# Reading a minibinder's interface with a lipoprotein

The target is a lipoprotein, possibly a single domain of it.

Target sequence: MRSFTSTFLFLMFVCSTSYAQLSSDIIFESFKQGERTNCSSIAFIKAALNIYGLDNLFVTEKLDDSLYKITLKNNASFNLNIEELNKAKFSADFVFIKKNEESQKIRDYAVLSYAVMAKYKQIIDKQKTFDKALEDLEDGEVYTPTIYKYLGFEKGKQVEQLKRLSGSEFCGVVAWSSAHAVFVCQEFMDYYGNRKSIWSKYPGRFRIIKT

Starting minibinder: QFEMDIIDVYILVHEFLFAIGKGGRRHPTEEELKEVVKNKKLYEEFKEYVKKEYGEEMLKALEKEVKKIQ

Predicted structure:
């Protein structure tokens, strides 16, 4: 007999962070606008996720079980509590397209991002309550051309032509008209959760620039 | 060569309804779609909108797809 040998069990704790860009396909298939008129927020969050990846739109530090510290990319910092996050979830009404693990991570982070946008909007617009800032996002009372401010982003690069770019540099785009705002990557737009070739007129456009 | 499907019809209906002050910054309902494509007067206005904004080729594609649901 050969005695058995103790097997070295190498436990490699892979602390997987979502710093990598998210593919547009996963984003298109994750969630859609529900019963709100918050298309500008959805388009912006999806474009930001496409550029920065999951868990990387801002820094989140858990201070305790009910309180988080948020630090935006422009270094603005503020707290967000669990009650505010729960209110944001109901205000967002983000509806699953595919209900799987990846979509759940994306939708949950999008809700957090929406809450962070509302909190920072309350601060920089000097609104009396968090609820009012949420109401403005929910009702679409946010201007798509300037929505990047509510995550502390810099103004994006203007996109001149949607149809001529084929590489990854033509992703992370927010495009809008008076009626709607959509996330765009290459030749496709997110029309209420439907991945469609972009043929409709969207005269306003910017691309998020990674900083 | 543009191949229109029902989602493309919803996109055009959405833009049209918003342009005439009957829609909002939300996707159209099935009932709204039916009203636009089945009401003779409204459908003519819709077709005129599509022709003006997108041209004859888009209008022909729309008419082909709409026939499936009229």
């Amino acid at each position: 007999m050969r005695s058995f040998t103790s097997t070295f069990l190498f436990l490699m704790f892979v602390c997987s962070t979502s710093y990598a860009q998210l593919s547009s396909d996963i984003i298109f298939e994750s969630f859609k606008q529900g019963e709100r008129t918050n298309c500008s927020s959805i388009a912006f969050i999806k474009a930001a996720l496409n550029i920065y990846g999951l868990d990387n739109l801002f820094v989140t530090e858990k201070l305790d079980d009910s309180l988080y510290k948020i630090t935006l990319k422009n270094n603005a910092s503020f707290n967000l509590n669990i009650e505010e996050l729960n209110k944001a979830k109901f205000s967002a009404d983000f509806v699953f397209i595919k209900k799987n693990e990846e979509s759940q991570k994306i939708r949950d982070y999008a809700v957090l991002s929406y809450a962070v946008m509302a909190k920072y909007k309350q601060i920089i617009d000097k609104q009396k309550t968090f609820d009012k800032a949420l109401e403005d996002l929910e009702d679409g009372e946010v201007y798509t051309p300037t929505i990047y401010k509510y995550l502390g982003f810099e103004k994006g690069k203007q996109v001149e032509q949607l149809k001529r770019l084929s590489g990854s540099e033509f992703c992370g785009v927010v495009a809008w008209s008076s009626a709607h705002a959509v996330f765009v990557c290459q030749e496709f737009m997110d029309y209420y959760g439907n991945r469609k070739s972009i043929w409709s007129k969207y005269p306003g456009r910017f691309r998020i620039i990674k900083t | 060569q543009f191949e229109m499907d029902i989602i493309d019809v919803y996109i055009l209906v959405h833009e049209f309804l918003f342009a005439i002050g009957k829609g909002g910054r939300r996707h159209p309902t099935e009932e709204e779609l039916k009203e636009v494509v089945k009401n003779k007067k409204l459908y003519e206005e819709f077709k005129e909108y599509v022709k003006k904004e997108y041209g004859e080729e888009m209008l022909k594609a729309l008419e082909k797809e709409v026939k499936k649901i009229q």

Every structure here, and every gain, loss or lack of change, is computed rather than measured.

## The binder's loops

Step 1. Binder Phe2 rests against target Trp199, while binder His27 touches target Tyr192 and hydrogen-bonds to it through the backbone. Does Phe2Lys/His27Met raise predicted binding?

Prediction: It does, and this variant becomes the current lead. Lys2 has no lasting partner, but Met27 keeps the backbone bond and lies against both target Tyr191 and Tyr192. A flexible, nonpolar side chain plausibly suits these aromatic rings, though either mutation could be responsible.

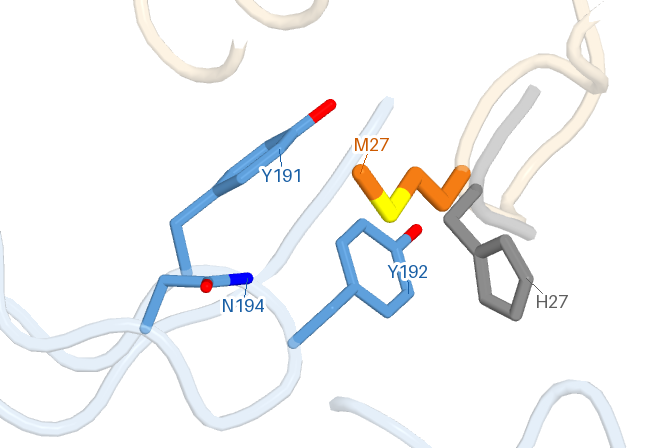
His27Met near target Tyr191, Tyr192 and Asn194, with the old side chain in gray, the new one in orange and target residues in blue. Each close-up shows one of several predicted models, with close polar atoms joined by dashes; a bond that most other predictions lack is treated as absent in the text.

Step 2. Binder Arg26 makes a backbone hydrogen bond to target Tyr192, and Glu65, in the binder's fourth helix, has no stable target contact. What happens to modelled binding with Arg26Leu/Glu65Leu?

Prediction: Binding stays about the same, and the lead stands. Leu26 meets target Thr37 but loses the backbone bond, Leu65 finds no partner, and binder His14 leaves target His180. The gains and losses may cancel.

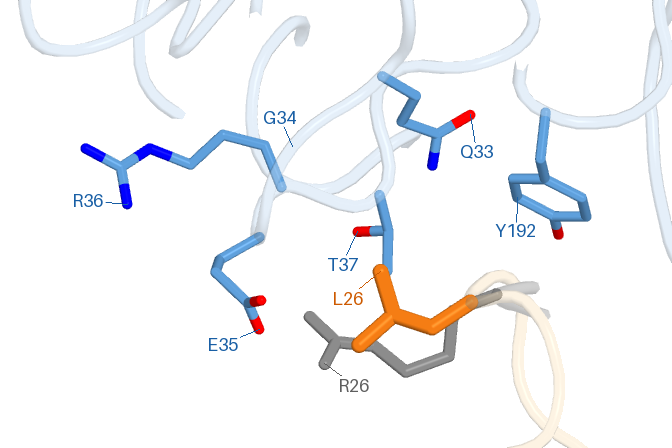
Arg26Leu beside target Gln33 through Thr37 and Tyr192.

## The face of the first helix

Step 3. Binder Ile7 sits against target Asn194 and Lys196. Is Ile7Leu expected to gain or lose affinity compared with the current lead?

Prediction: It loses affinity, so Ile7 stays. Leucine touches the same residues, leaving the drop unexplained by contacts. Perhaps isoleucine's shape fits more closely.

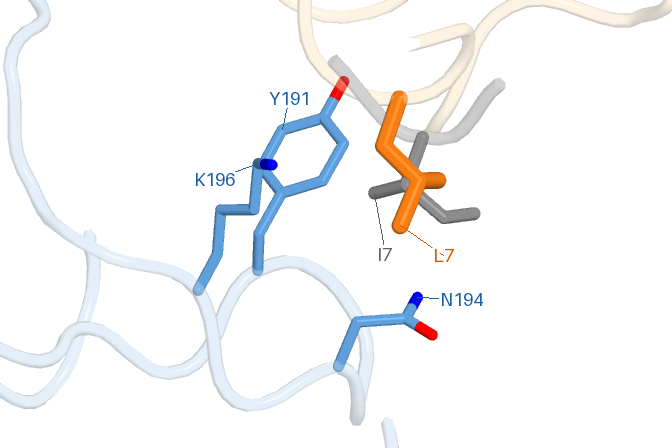
Ile7Leu with target Tyr191, Asn194 and Lys196.

Step 4. Binder His14 contacts target Ala179, His180 and Tyr192 and hydrogen-bonds to Tyr191. In which direction does His14Glu shift computed affinity?

Prediction: Upward; affinity likely rises, and Glu14 joins the lead. It lies against both target tyrosines and hydrogen-bonds to each, suggesting that a carboxylate on a side chain of this length suits the site. Binder Tyr10 and Glu15 also gain hydrogen bonds to target Tyr191 and Ser200, respectively. Binder Arg25 trades packing against target Ala179 for Cys39, and binder Tyr54 leaves target Ser200.

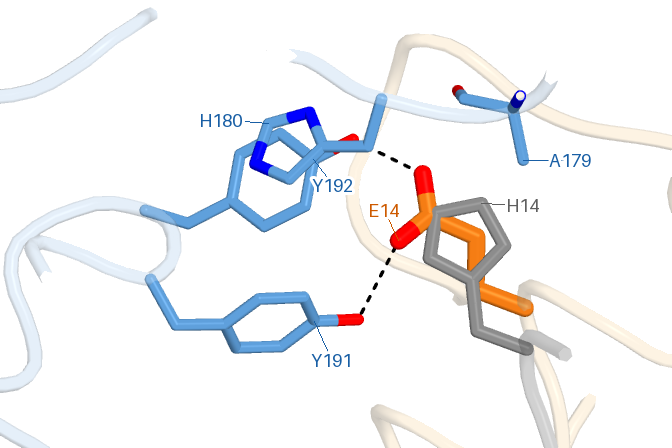
His14Glu among target Ala179, His180, Tyr191 and Tyr192.

Step 5. Binder Glu14 now engages both tyrosines, and Phe18, a helical turn away, covers target Ser178 and Ala179. Will the modelled target be bound less tightly after Glu14Trp/Phe18Ile?

Prediction: Yes, far less tightly, and the pair is discarded. The binder cannot be placed reliably, so there are no contacts to read. Tryptophan may crowd the site, and isoleucine may cover less than the ring did.

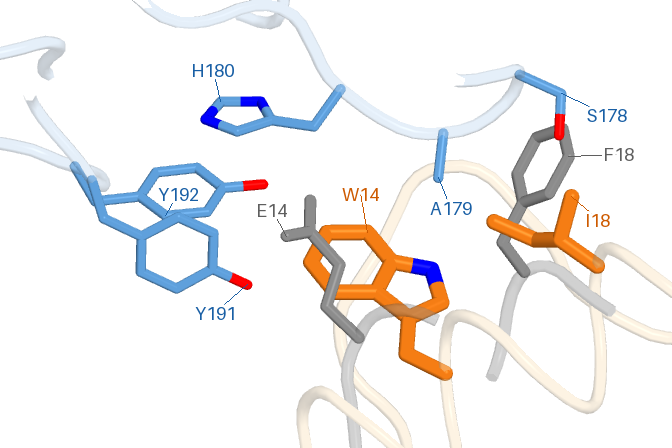
Glu14Trp/Phe18Ile near target Ser178, Ala179, His180, Tyr191 and Tyr192.

Step 6. While binder Glu14 holds the tyrosines, Arg25 in the following loop touches target Thr37 and Cys39 and hydrogen-bonds with Gln33, Gly140 and Ala179. Does Glu14Arg/Arg25Lys raise predicted binding?

Prediction: It doesn't; it lowers it sharply, and neither mutation is kept. Arg14 bonds to target Tyr191 and the Ala179 backbone but no longer to Tyr192, while Lys25 retains only Thr37. Binder Ile7, Asp8 and Tyr10 lose contacts too. Both the charge reversal and the loosened loop could contribute.

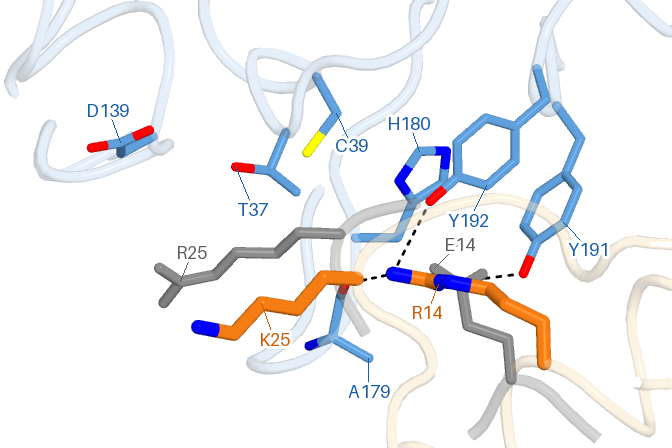
Glu14Arg/Arg25Lys with target Thr37, Cys39, Asp139, Ala179, Tyr191 and Tyr192.

Step 7. In the current lead, binder Ile7 reaches target Tyr191 as well as Asn194 and Lys196, and binder Glu14 still bonds to both tyrosines. What happens to computed binding with Ile7Val/Glu14Arg?

Prediction: Binding decreases greatly, so the lead is unchanged. Val7 falls short of target Tyr191, binder Tyr10 loses its bond there, and binder Arg25 releases target Gln33 and Cys39. Yet Arg14 hydrogen-bonds to both tyrosines. Those bonds alone are apparently not enough, and charge or size at position 14 may matter too.

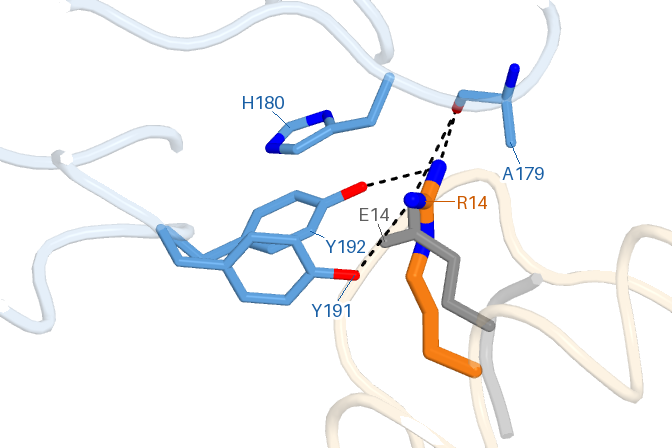
Glu14Arg facing target Ala179, His180, Tyr191 and Tyr192.

## Around the target's paired tyrosines

Step 8. In the binder's loop, Gly24 grazes target Ala179, and the Arg26 backbone bonds to target Tyr192. Does Gly24Ser/Arg26Leu gain or lose predicted affinity?

Prediction: It gains affinity, and both mutations enter the lead. Ser24 has no persistent contact, while Leu26 leans against target Glu35 and Thr37 and preserves the backbone bond lost in step 2. Smaller shifts follow, including binder Glu14 exchanging target His180 for Ala179. Leucine may help when that backbone bond survives, but its companion mutation and the background both differ from step 2, so the credit is uncertain.

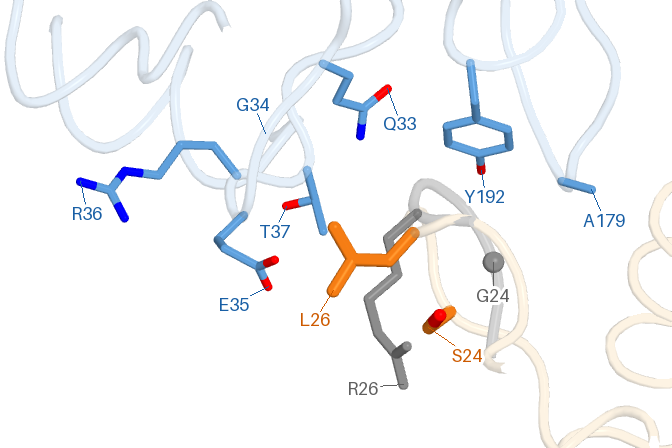
Gly24Ser/Arg26Leu near target Glu35, Thr37, Ala179 and Tyr192.

Step 9. Binder Ile11 nestles among target Met189, Tyr191 and Trp199, and binder Glu14 meets target Ala179 and both tyrosines. Which way does Ile11Phe/Glu14Ala move modelled affinity?

Prediction: Downward; affinity likely drops steeply, and the pair is set aside. Phe11 reaches target Ser200 and Tyr202 but gives up Trp199, as does the hydrogen bond from binder Asp8. Ala14 only brushes target Ala179 and Tyr191. New bonds from binder Glu15 and Arg25 apparently cannot offset the losses.

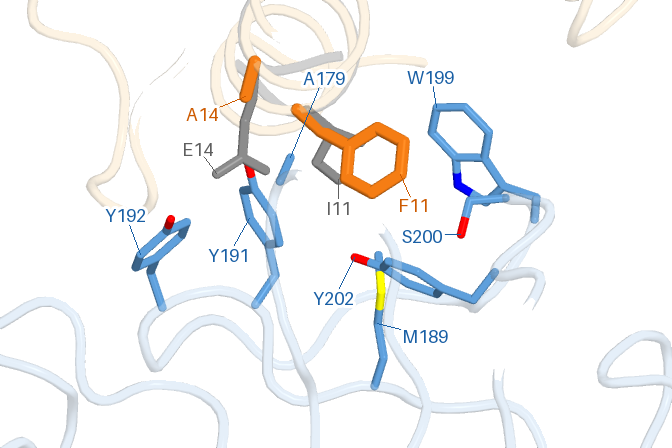
Ile11Phe/Glu14Ala with target Met189, Tyr191, Tyr192, Trp199, Ser200 and Tyr202.

Step 10. Binder Glu14 and Met27 each contact target Tyr191 and Tyr192. Is the target expected to be bound less tightly after Glu14Thr/Met27Gln?

Prediction: Yes, less tightly, and the lead holds. Thr14 keeps only a hydrogen bond to target Tyr191, and Gln27 touches both rings without the backbone bond to Tyr192. Threonine may be too short to span the site, and glutamine may be a poorer nonpolar partner than methionine.

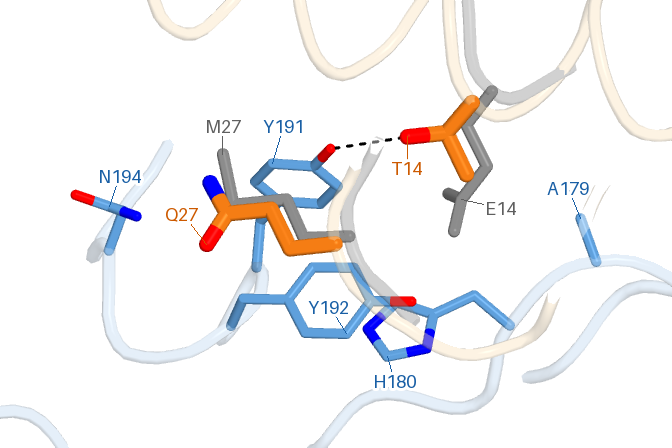
Glu14Thr/Met27Gln around target Ala179, Tyr191, Tyr192 and Asn194.

## Along the flanks of the first helix

Step 11. Binder Leu12 lies against target Trp199, and binder Glu15 skims target Ser200 and Lys201. Does Leu12Met/Glu15Lys raise computed binding?

Prediction: It doesn't; it lowers it severely, and both mutations are dropped. No dependable bound arrangement emerges, so any explanation is tentative. Lys15 might repel target Lys201, or methionine might fit the tryptophan less well.

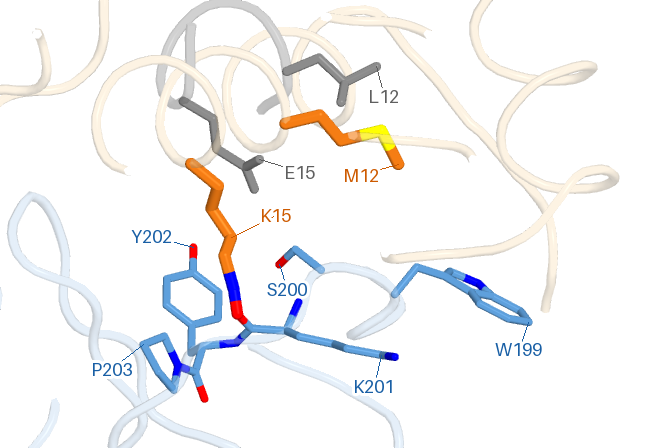
Leu12Met/Glu15Lys alongside target Trp199 through Pro203.

Step 12. The ring of binder Phe18 spans target Ser178 and Ala179. What happens to predicted binding with Phe18Leu alone?

Prediction: Binding decreases, so Phe18 remains. Leucine retains target Ala179 but misses Ser178. Binder Glu14 also loses target Ala179, and binder Tyr54 loses its bond to the target's Lys201 backbone. The broad, flat ring probably covers this loop better than an aliphatic side chain, a reading consistent with step 5.

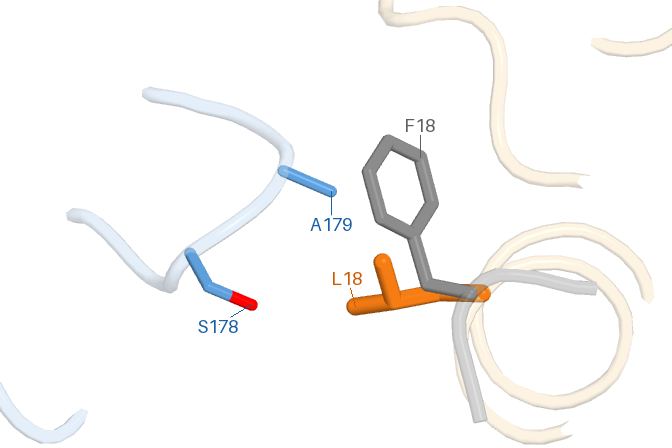
Phe18Leu next to target Ser178 and Ala179.

Step 13. Binder Tyr10 bonds through its backbone to target Tyr191, while binder Arg25 touches target Thr37 and bonds to Gln33 and Gly140. Does Tyr10Val/Arg25Tyr gain or lose modelled affinity?

Prediction: Neither; affinity is roughly conserved, and the lead stays. Val10 replaces the hydrogen bond with packing against target Tyr191. Tyr25 keeps target Gln33 and Thr37 and exchanges Gly140 for Ala179, while binder Met27 loses its backbone bond. Added packing may balance the missing hydrogen bonds.

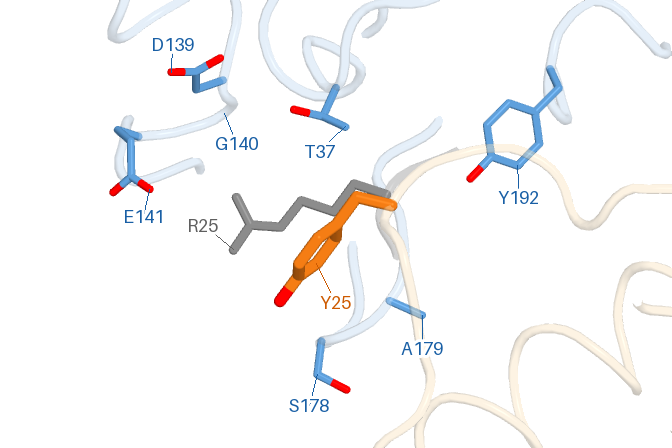
Arg25Tyr amid target Thr37, Asp139, Gly140, Glu141 and Ala179.

Step 14. Binder Ile7 contacts target Tyr191, Asn194 and Lys196, and binder Glu15 only just reaches target Ser200 and Lys201. In which direction does Ile7Asn/Glu15Gln shift predicted affinity?

Prediction: Downward; affinity likely drops, and neither is adopted. Asn7 loses target Tyr191, as valine did, while Gln15 keeps the same faint contacts. Lost nonpolar packing is a plausible cause, although removing the negative charge near target Lys201 could also count.

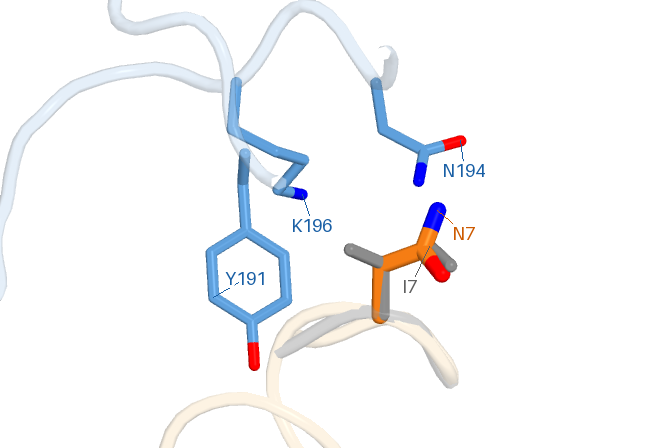
Ile7Asn beside target Tyr191, Asn194 and Lys196.

## Where helix and loop meet the target

Step 15. Binder Glu14 bonds to the target tyrosines from within the helix, and binder Arg25 links the loop to target Gln33, Thr37 and Gly140. Will the modelled target be held less tightly after Glu14Pro/Arg25Lys?

Prediction: Yes, much less tightly, and the lead is retained. The variant's placement is too uncertain to assign contacts. Proline removes the carboxylate and tends to disrupt helices, which makes it a likely cause, but lysine's share is not isolated.

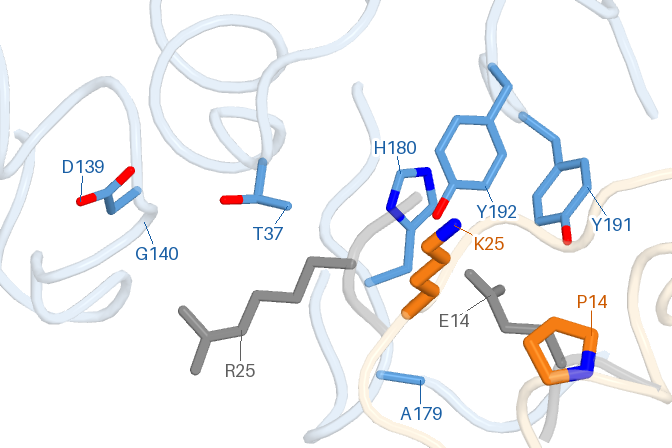
Glu14Pro/Arg25Lys laid onto the earlier design's pose, near target Thr37, Gly140, Ala179, Tyr191 and Tyr192.

Step 16. Binder Glu14 contacts target Ala179 and the tyrosines, while binder Leu26 touches target Glu35 and Thr37 and bonds to Tyr192. Does Glu14Ile/Leu26Phe raise expected binding?

Prediction: It doesn't; it lowers it greatly, and the pair is rejected. Phe26 keeps leucine's contacts and adds target Arg36, but Ile14 scarcely reaches target Ala179 and Tyr191. Binder Ile7 and Tyr10 lose target Tyr191, and binder Ile11 loses target Met189. Without glutamate, the helix may sit less snugly.

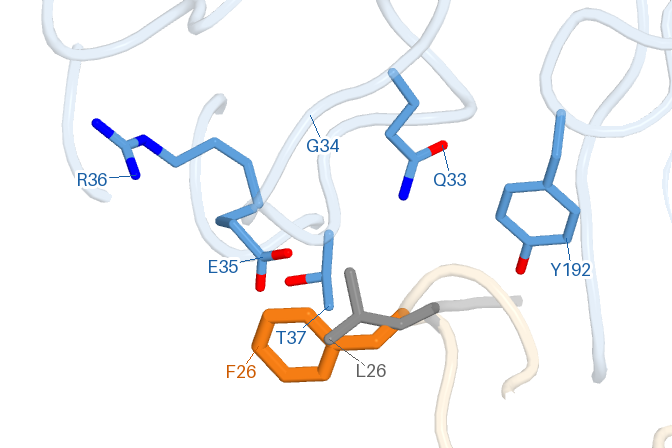
Leu26Phe by target Glu35, Arg36, Thr37 and Tyr192.

Step 17. Binder Tyr10 meets target Tyr191 through a backbone hydrogen bond. What happens to computed binding when Tyr10Phe removes its hydroxyl?

Prediction: Binding stays put, and the lead keeps Tyr10. Phe10 makes the same backbone bond, which suggests that the hydroxyl adds little.

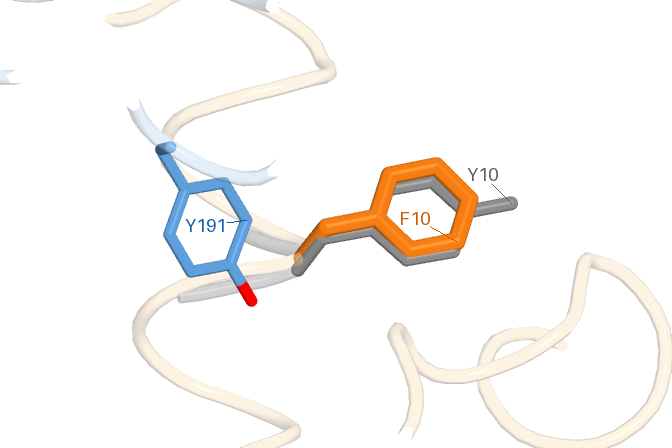
Tyr10Phe with target Tyr191.

## The interface as a whole

The best design is the lead from step 8, which carries Phe2Lys/His14Glu/Gly24Ser/Arg26Leu/His27Met. It is predicted to bind far better than the starting design, and its interface is modelled with confidence.

Final minibinder: QKEMDIIDVYILVEEFLFAIGKGSRLMPTEEELKEVVKNKKLYEEFKEYVKKEYGEEMLKALEKEVKKIQ

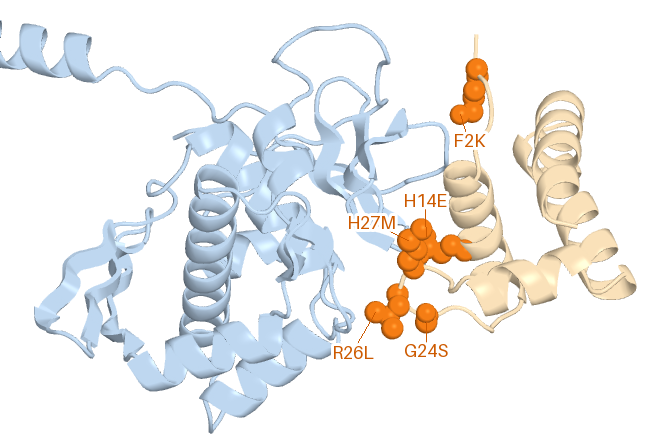
The whole final complex, with the target in pale blue, the binder in pale orange and side chains that differ from the start as orange spheres.

So what does this target want? The predictions favor a binder centered on target Tyr191 and Tyr192, with glutamate at binder position 14 hydrogen-bonding to both. His14Glu is the only gain traced to a single mutation, and every variant that replaces this glutamate fares worse, although each carries a second change.

Along the same helix, the predictions favor isoleucine at position 7 and an aromatic ring at position 18, where even leucine is a poorer substitute in each case. Binder Ile11 and Leu12 supply nonpolar surface for target Trp199. In the binder's loop, nonpolar Leu26 and Met27, both with backbone bonds to target Tyr192, arrive in favorable pairs. Binder positions 10 and 25 tolerate some variation. The salt bridges from binder Asp5 and Asp8 to target Lys196, and from binder Glu53 to target Lys201, are present in the final model but untested.

The predictions argue against bulky, basic, short, nonpolar or helix-breaking replacements for binder Glu14. More tentatively, since the evidence comes from paired mutations, they also discourage phenylalanine at binder position 11 and lysine at positions 15 and 25.